# Fitting a nanobody to a glycosyltransferase surface

How does a protein loop grip a surface that is partly greasy and partly polar? Hydrophobic side chains are easy to cover, but charged groups and exposed backbone need new partners when they lose their water. That is the problem at this site on a cell wall biosynthesis glycosyltransferase from an unclassified Phenylobacterium.

The target sequence, possibly a single domain: MISVVIPAAQAVRDLAGLLPALVPAVVSGLVREAILVDPAPDGAMLAICEDSGAGLASDLASALERARGELILALPPALRLRPGWEESLRRHLESGGGPALVCAAPPSLIERLTGPRLAGVLLPADRARERKPADLAGLRRRLGRAALLT

The starting nanobody: QVQLVESGGGLVQAGDSLRLSCAASGRTSDIYTMAWFRQAPGKEREFVAAIRWDSGRTYYADSVRGRFTISKDNAKNTVNLRMNSLKSEDTAIYYCAASDVSFAVLRFLPKIYRYWGQGTQVTVSS

Here is the predicted structure of the unmutated complex.
């Protein structure tokens, strides 16, 4: 069961493109919850949390501490997940797969060498909590080698 | 495991009020949402009302808004549905349900509810 964590500060507009894409994963039982991270939420952010049921935390470390899932999927709000992304993730987990990057599209040749510009970060919750990570880039750097999921 | 037990159903006249209760027991710490669904003869099970366990935020189907009130009692782990101004169209089996999924936007989907009560009959005669 996965807890989704989204750094959402100043990204209210991006959430409309991201949160609905989580629905198939929730219905299939893969995702348990979403937690939005915003240190200074405005009325629009508060309304999104009320309407969606997403949790709200002031920083990434706090979101990770309250997450109930055994796995964390940290998503940049601008990531646009394609239909079927949840099946790719499910297959990865069923094969015993470890930490991974979740991508919007198959990476170009350059991106295979440098890593995708925009990706979700999948890792165990206990690893995610280590050293109170400040941001998504910090979490991503801790993965080292990771599978690329599309 | 969570067990849900409904009570309070019965036969009433149109315009009457009725109060349903749902007692939750077992491992209730994982529950995000408690809800009432209903199923009239020959129809699909439909959403009536829901309450978020942590925030107390409530949600209602349009057909019952303003007439029905869902509430919770944390000390007793119970959820109540007060039904006012009952109509013949409210006749159905009423089911209590509980979900361990945080997404409130999905509250109207029976499939996100892992735990269900046995149902209690409400009959509204004209």
């Amino acid at each position: 069961m996965i807890s989704v964590v989204i750094p959402a500060a100043q990204a209210v507009r991006d959430l409309a493109g991201l949160l609905p894409a989580l629905v198939p994963a929730v219905v299939s039982g893969l995702v348990r919850e979403a937690i939005l991270v915003d240190p200074a939420p405005d009325g629009a952010m508060l309304a999104i949390c009320e309407d969606s049921g997403a949790g709200l935390a002031s920083d990434l470390a706090s979101a990770l501490e309250r997450a109930r899932g055994e796995l964390i999927l940290a998503l940049p709000p601008a990531l646009r997940l394609r239909p079927g992304w949840e099946e790719s993730l499910r297959r990865h987990l069923e094969s015993g797969g470890g930490p991974a990057l979740v991508c919007a599209a198959p990476p170009s040749l350059i991106e295979r060498l440098t890593g995708p510009r925009l990706a979700g970060v999948l890792l165990p919750a206990d690893r995610a909590r280590e050293r109170k990570p400040a941001d998504l880039a910090g979490l991503r750097r801790r993965l080292g080698r990771a599978a690329l999921l599309t | 495991q969570v067990q849900l037990v409904e009570s309070g159903g019965g036969l009433v006249q149109a315009g009457d009020s009725l109060r349903l209760s749902c007692a939750a027991s077992g491992r209730t710490s994982d529950i995000y949402t408690m809800a009432w669904f209903r199923q009239a003869p020959g129809k699909e099970r439909e959403f009536v009302a829901a309450i978020r366990w942590d925030s107390g935020r409530t949600y209602y189907a349009d057909s019952v808004r303003g007439r029905f009130t869902i509430s919770k009692d944390n000390a007793k782990n119970t959820v109540n549905l007060r039904m006012n101004s009952l109509k013949s169209e409210d006749t159905a089996i009423y089911y209590c349900a509980a979900s361990d999924v945080s997404f409130a936007v999905l509250r109207f989907l029976p499939k996100i509810y892992r735990y269900w009560g046995q149902g209690t009959q409400v009959t509204v005669s004209s």

Numbering runs sequentially along each chain and follows no antibody scheme. Every structure and binding outcome here is computed, not measured.

At the start, the binder's CDR3 lies across the target's helical residues L22, V23, V26 and V27, with backbone hydrogen bonds to target R32 and S52. Y32 in CDR1 meets target E33 and R68, while R57 in CDR2 forms salt bridges with target E50 and D51. Each step mutates the best design so far and is compared with it.

## Step 1: A104V

The binder's A104, in CDR3, makes a backbone-to-backbone hydrogen bond with target S52. Changing it to valine brings a large predicted gain, and this becomes the best design so far.

V104 keeps the bond and adds packing on target G53. Nearby, binder D100 and F103 pick up contacts with target R32, and V105 with target S52, although V101 leaves target V26. Glycine has no side chain, so valine probably covers surface that alanine leaves open.

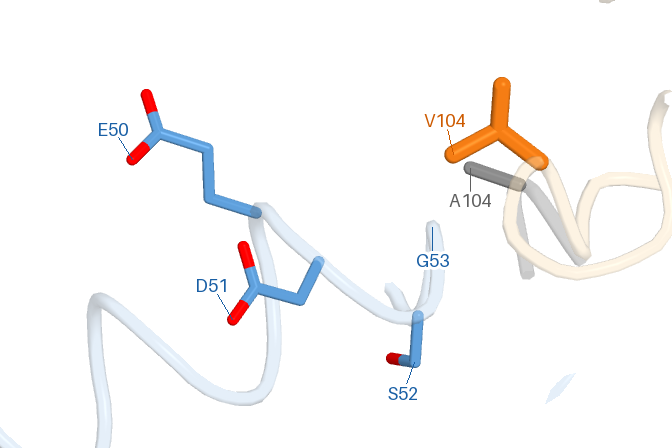
A104V beside target S52 and G53, with the old side chain gray, the new one orange and target residues blue. Each close-up shows one of several predicted models, with close polar atoms joined by dashes; the text goes by what most predictions agree on, which may be fewer bonds.

## Step 2: F103A

The CDR3 residue F103 rests against target L22, V26, V31, R32, E33 and A34. Cutting it back to alanine is predicted to diminish binding sharply, so phenylalanine stays.

The variant has no reliable pose. A methyl group presumably cannot fill the largely hydrophobic space that the ring occupies.

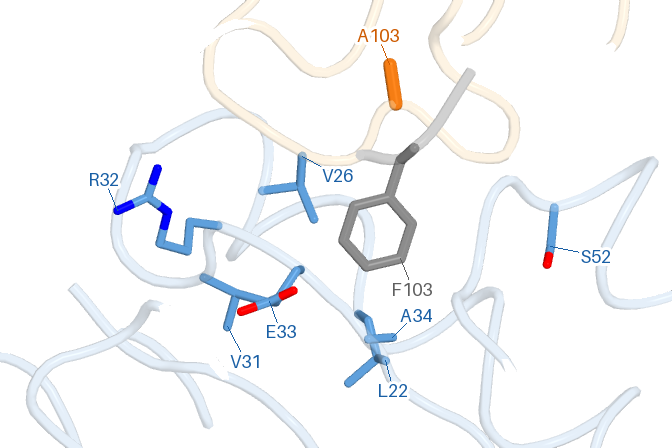
F103A with target L22, V26, V31, E33 and A34.

## Step 3: Y32W and V105R

Binder Y32 hydrogen-bonds to target E33 and R68 and lies against R68. V105, in CDR3, packs on target S52 and pairs with its backbone. With tryptophan and arginine in their places, the modelled interaction gets much weaker, and both are dropped.

No dependable placement emerges. The larger ring may crowd its neighbours, or the long cation may suit the loop poorly; the pair cannot tell us which.

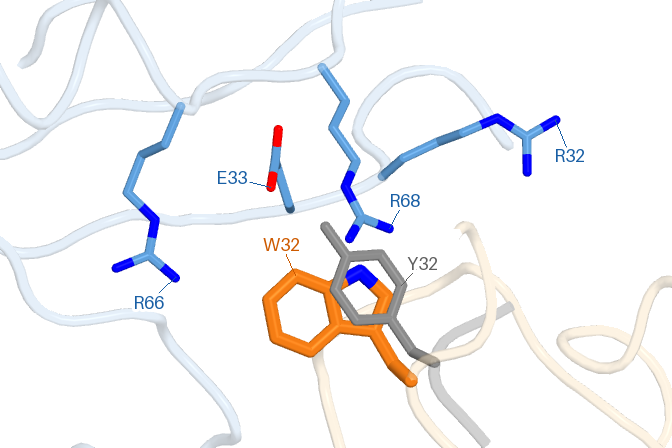
Y32W near target E33 and R68.

## Step 4: S102K

The binder's S102, in CDR3, pairs backbone with target R32, touches E33 and hydrogen-bonds to the backbone of G53. Lysine here gives a large predicted loss, and serine is kept.

The model cannot position this variant with confidence. Target E33 might seem to invite a positive charge, but lysine is probably too long to replace a short hydrogen bond to nearby backbone.

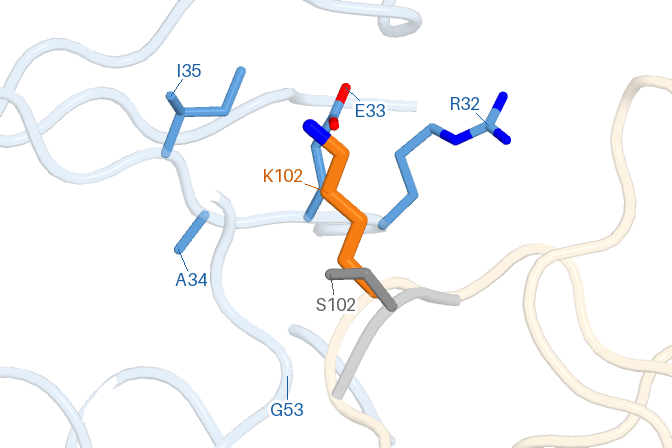
S102K laid onto the earlier design's pose, with target R32, E33, A34 and G53.

## Step 5: Y32F

This mutation removes the hydroxyl from binder Y32, the hydrogen-bond partner of target E33 and R68. Predicted binding is essentially unchanged, and the best design so far keeps tyrosine.

F32 packs against both target residues without bonding to them. Exposed hydrogen bonds compete with water, which may be why ring packing serves about as well.

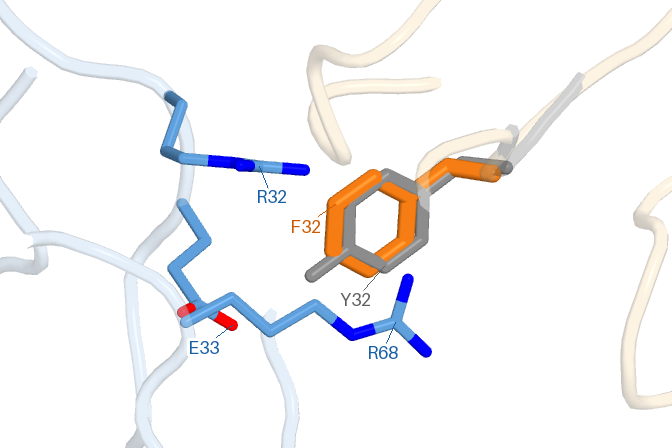
Y32F beside target E33 and R68.

## Step 6: S102N

Binder S102, which contacts target R32, E33 and G53, now becomes asparagine. The variant is more likely to bind, by the model, and the mutation is carried forward.

N102 preserves serine's contacts and adds a hydrogen bond to the backbone of target A34. Its compact amide can both donate and accept, and it appears to bridge A34 and G53.

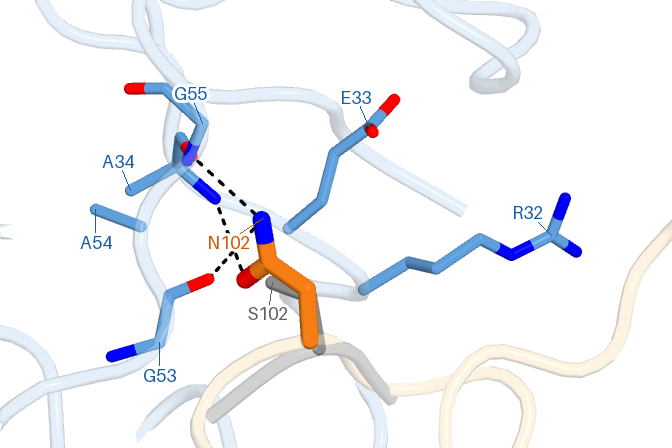
N102 replacing serine in the S102N mutation, among target R32, E33, A34 and G53.

## Step 7: F103L

Leucine replaces binder F103, whose ring sits against target L22, V26, V31, E33 and A34. The modelled interaction holds about level, so phenylalanine remains.

L103 packs on target A54 instead, and binder N102 loses its bond to target G53. These contacts do not explain the even result. Given the alanine variant, hydrophobic bulk may matter more here than aromaticity.

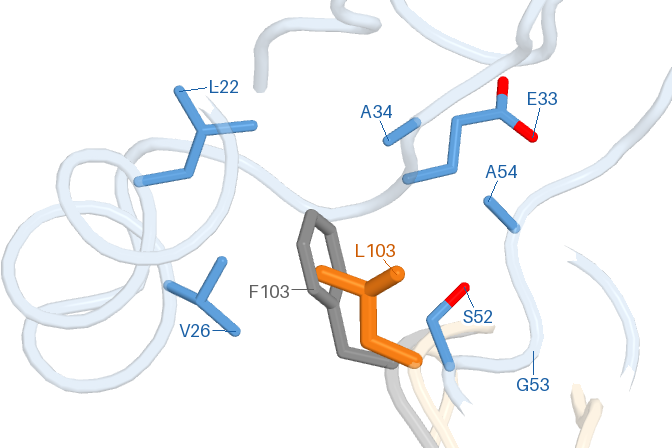
F103L with target L22, V26, A34 and A54.

## Step 8: V101D and N102T

In CDR3, V101 leans on target R32, while N102 bonds to the backbone of target R32, A34 and G53. Substituting aspartate and threonine is predicted to diminish binding greatly, and neither is retained.

There is no trustworthy pose to inspect. Aspartate puts charge near the hydrophobic patch, and threonine lacks the amide's reach. Either could be responsible.

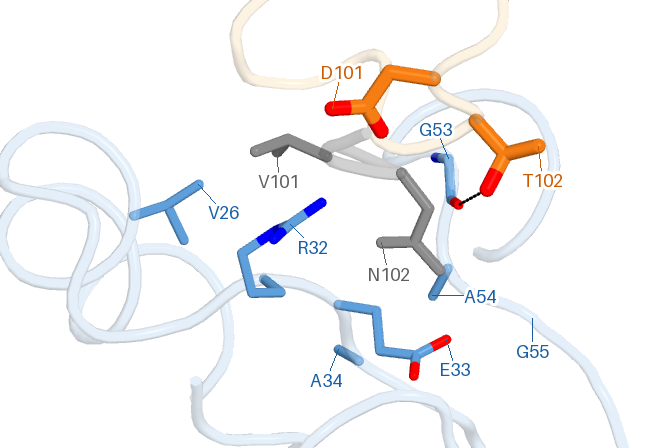
V101D and N102T near target V26, R32, A34 and G53.

## Step 9: N102R

Arginine takes the place of binder N102, which touches target E33 and links A34 with G53. A large predicted loss follows, and asparagine stays.

As with lysine, the complex is not confidently modelled. Arginine has plenty of hydrogen-bond donors, but they sit on a long, charged side chain that probably overshoots this stretch of backbone.

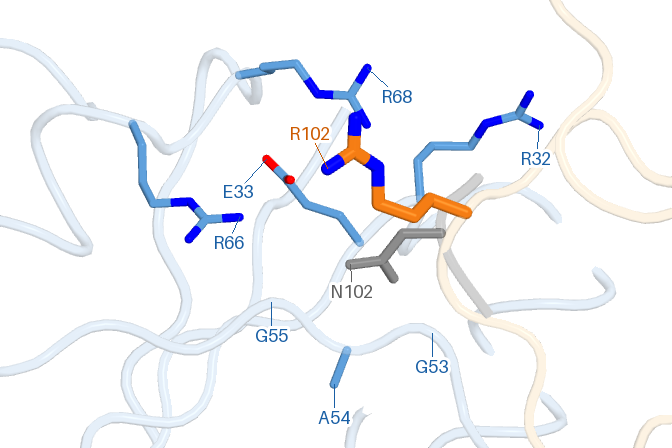
N102R with target R32, E33, G53 and R68.

## Step 10: R52Q and F103N

The binder's R52, in CDR2, packs on target G53 and bonds to its backbone, while F103 covers the patch around target L22, V26 and V31. With glutamine and asparagine there, the design is far less likely to bind, by the model, and is set aside.

Its placement is uncertain. A small polar group at 103 plausibly leaves the patch poorly covered, but losing the arginine may also contribute.

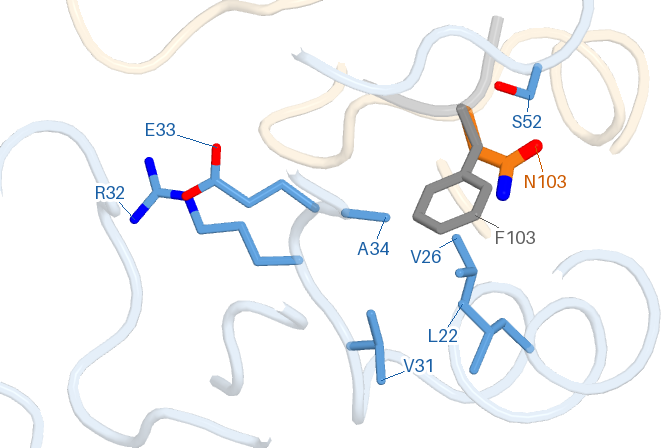
F103N facing target L22, V26, V31 and A34.

## Step 11: D100L and V105E

Binder D100, in CDR3, now only grazes target R32, and V105 has packing and a backbone bond with target S52. Changing them to leucine and glutamate is predicted to boost binding, and both join the best design so far.

L100 bonds through its backbone to target R32, while E105 gives up S52 and just brushes target V23. Binder V104 gains packing on target S52 and L106 on V27, while Y32 loses its hydrogen bond to target R68. The loop may be settling more snugly, but neither mutation can be credited alone.

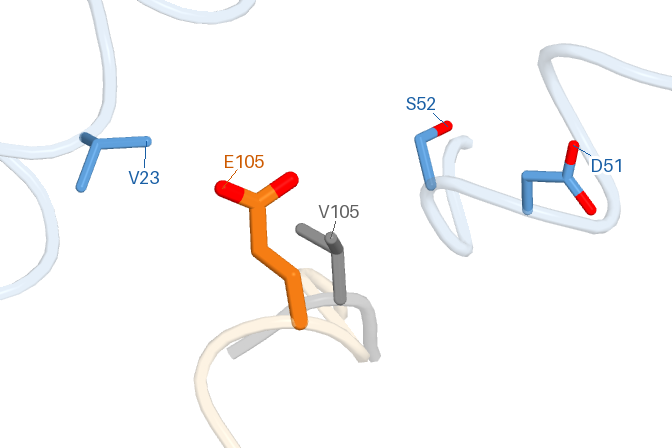
V105E near target V23, D51 and S52.

## Step 12: N102V and R114V

Binder N102 holds the backbone of target R32, A34 and G53, whereas R114, further along CDR3, hardly reaches target M1. When both become valine, the modelled interaction gets far weaker, and the pair is discarded.

No reliable pose results. Valine's side chain cannot hydrogen-bond, making 102 the likelier cause, although R114 could help shape the loop.

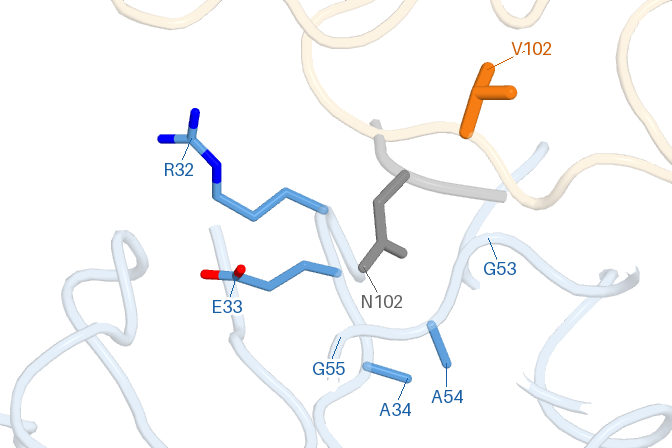
N102V beside target E33, A34 and G53.

## Step 13: F103Q and E105L

Binder F103 lies on the hydrophobic patch, and E105 has only a glancing contact with target V23. Glutamine and leucine at these positions produce a large predicted loss, so neither is adopted.

The model finds no convincing arrangement. Burying an amide against target L22, V26 and V31 would be costly, though the leucine's share is unknown.

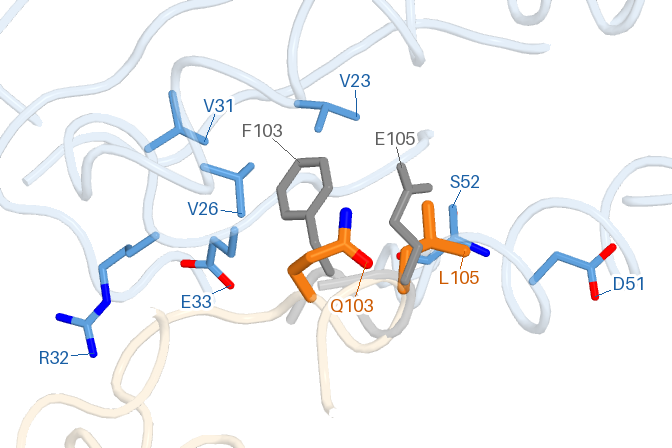
F103Q and E105L with target V23, V26, V31 and S52.

## Step 14: N102Y and V104L

Binder N102 bridges target A34 and G53, and V104 packs on target S52 and G53 while pairing with the S52 backbone. Enlarging them to tyrosine and leucine makes binding much less likely, by the model, and both are rejected.

The pose is again uncertain. Extra bulk at either position could push the loop out of hydrogen-bonding range.

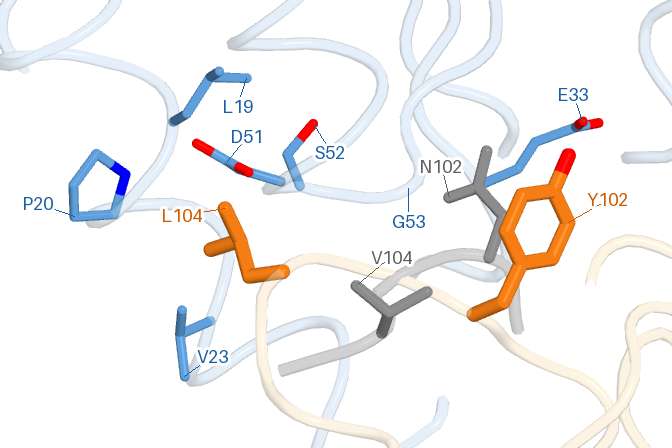
N102Y and V104L near target V23, E33, S52 and G53.

## Step 15: E105D and L106Y

Binder E105 skims target V23, while its CDR3 neighbour L106 rests on target V23, V26 and V27. Aspartate and tyrosine here are predicted to diminish binding markedly, and the best design so far stands.

Without a dependable pose, the cause is open. Tyrosine may fit the valines poorly, or the shorter acid may disturb the loop.

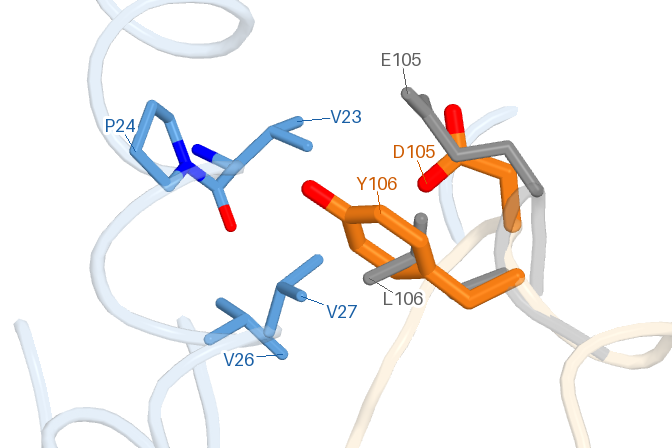
L106Y and E105D laid onto the earlier design's pose, with target V23, V26 and V27.

## The resulting design

The overall best carries D100L, S102N, A104V and V105E, all in CDR3. It has a confidently modelled interface and shows a large predicted gain over the start.

Its sequence: QVQLVESGGGLVQAGDSLRLSCAASGRTSDIYTMAWFRQAPGKEREFVAAIRWDSGRTYYADSVRGRFTISKDNAKNTVNLRMNSLKSEDTAIYYCAASLVNFVELRFLPKIYRYWGQGTQVTVSS

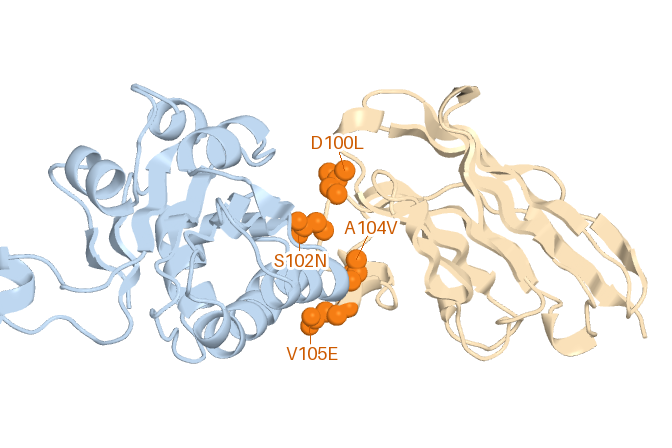
The whole final complex, with the target pale blue, the binder pale orange and side chains that differ from the start as orange spheres.

## What this target wants

The predictions favor a CDR3 that pairs with target backbone while covering the adjacent hydrophobic patch. Binder positions 102 to 104 form its core. Position 102 prefers a compact polar side chain, with asparagine ahead of serine, to reach target A34 and G53. Position 103 needs hydrophobic bulk, either phenylalanine or leucine. At 104, valine suits target S52 and G53 better than alanine does.

Around this core, binder V101, L106 and K111 help cover the target's helical valines, and R52 and R57 hold target G53 and E50, though none is tested alone. Tyrosine and phenylalanine serve about equally at binder position 32. L100 and E105 are favored as a pair.

The predictions argue most clearly against long, positive side chains at 102 and against shrinking 103 to alanine. Paired mutations also suggest, less firmly, avoiding polar residues at 103, branched or aromatic ones at 102, and extra bulk at 32, 104 or 106.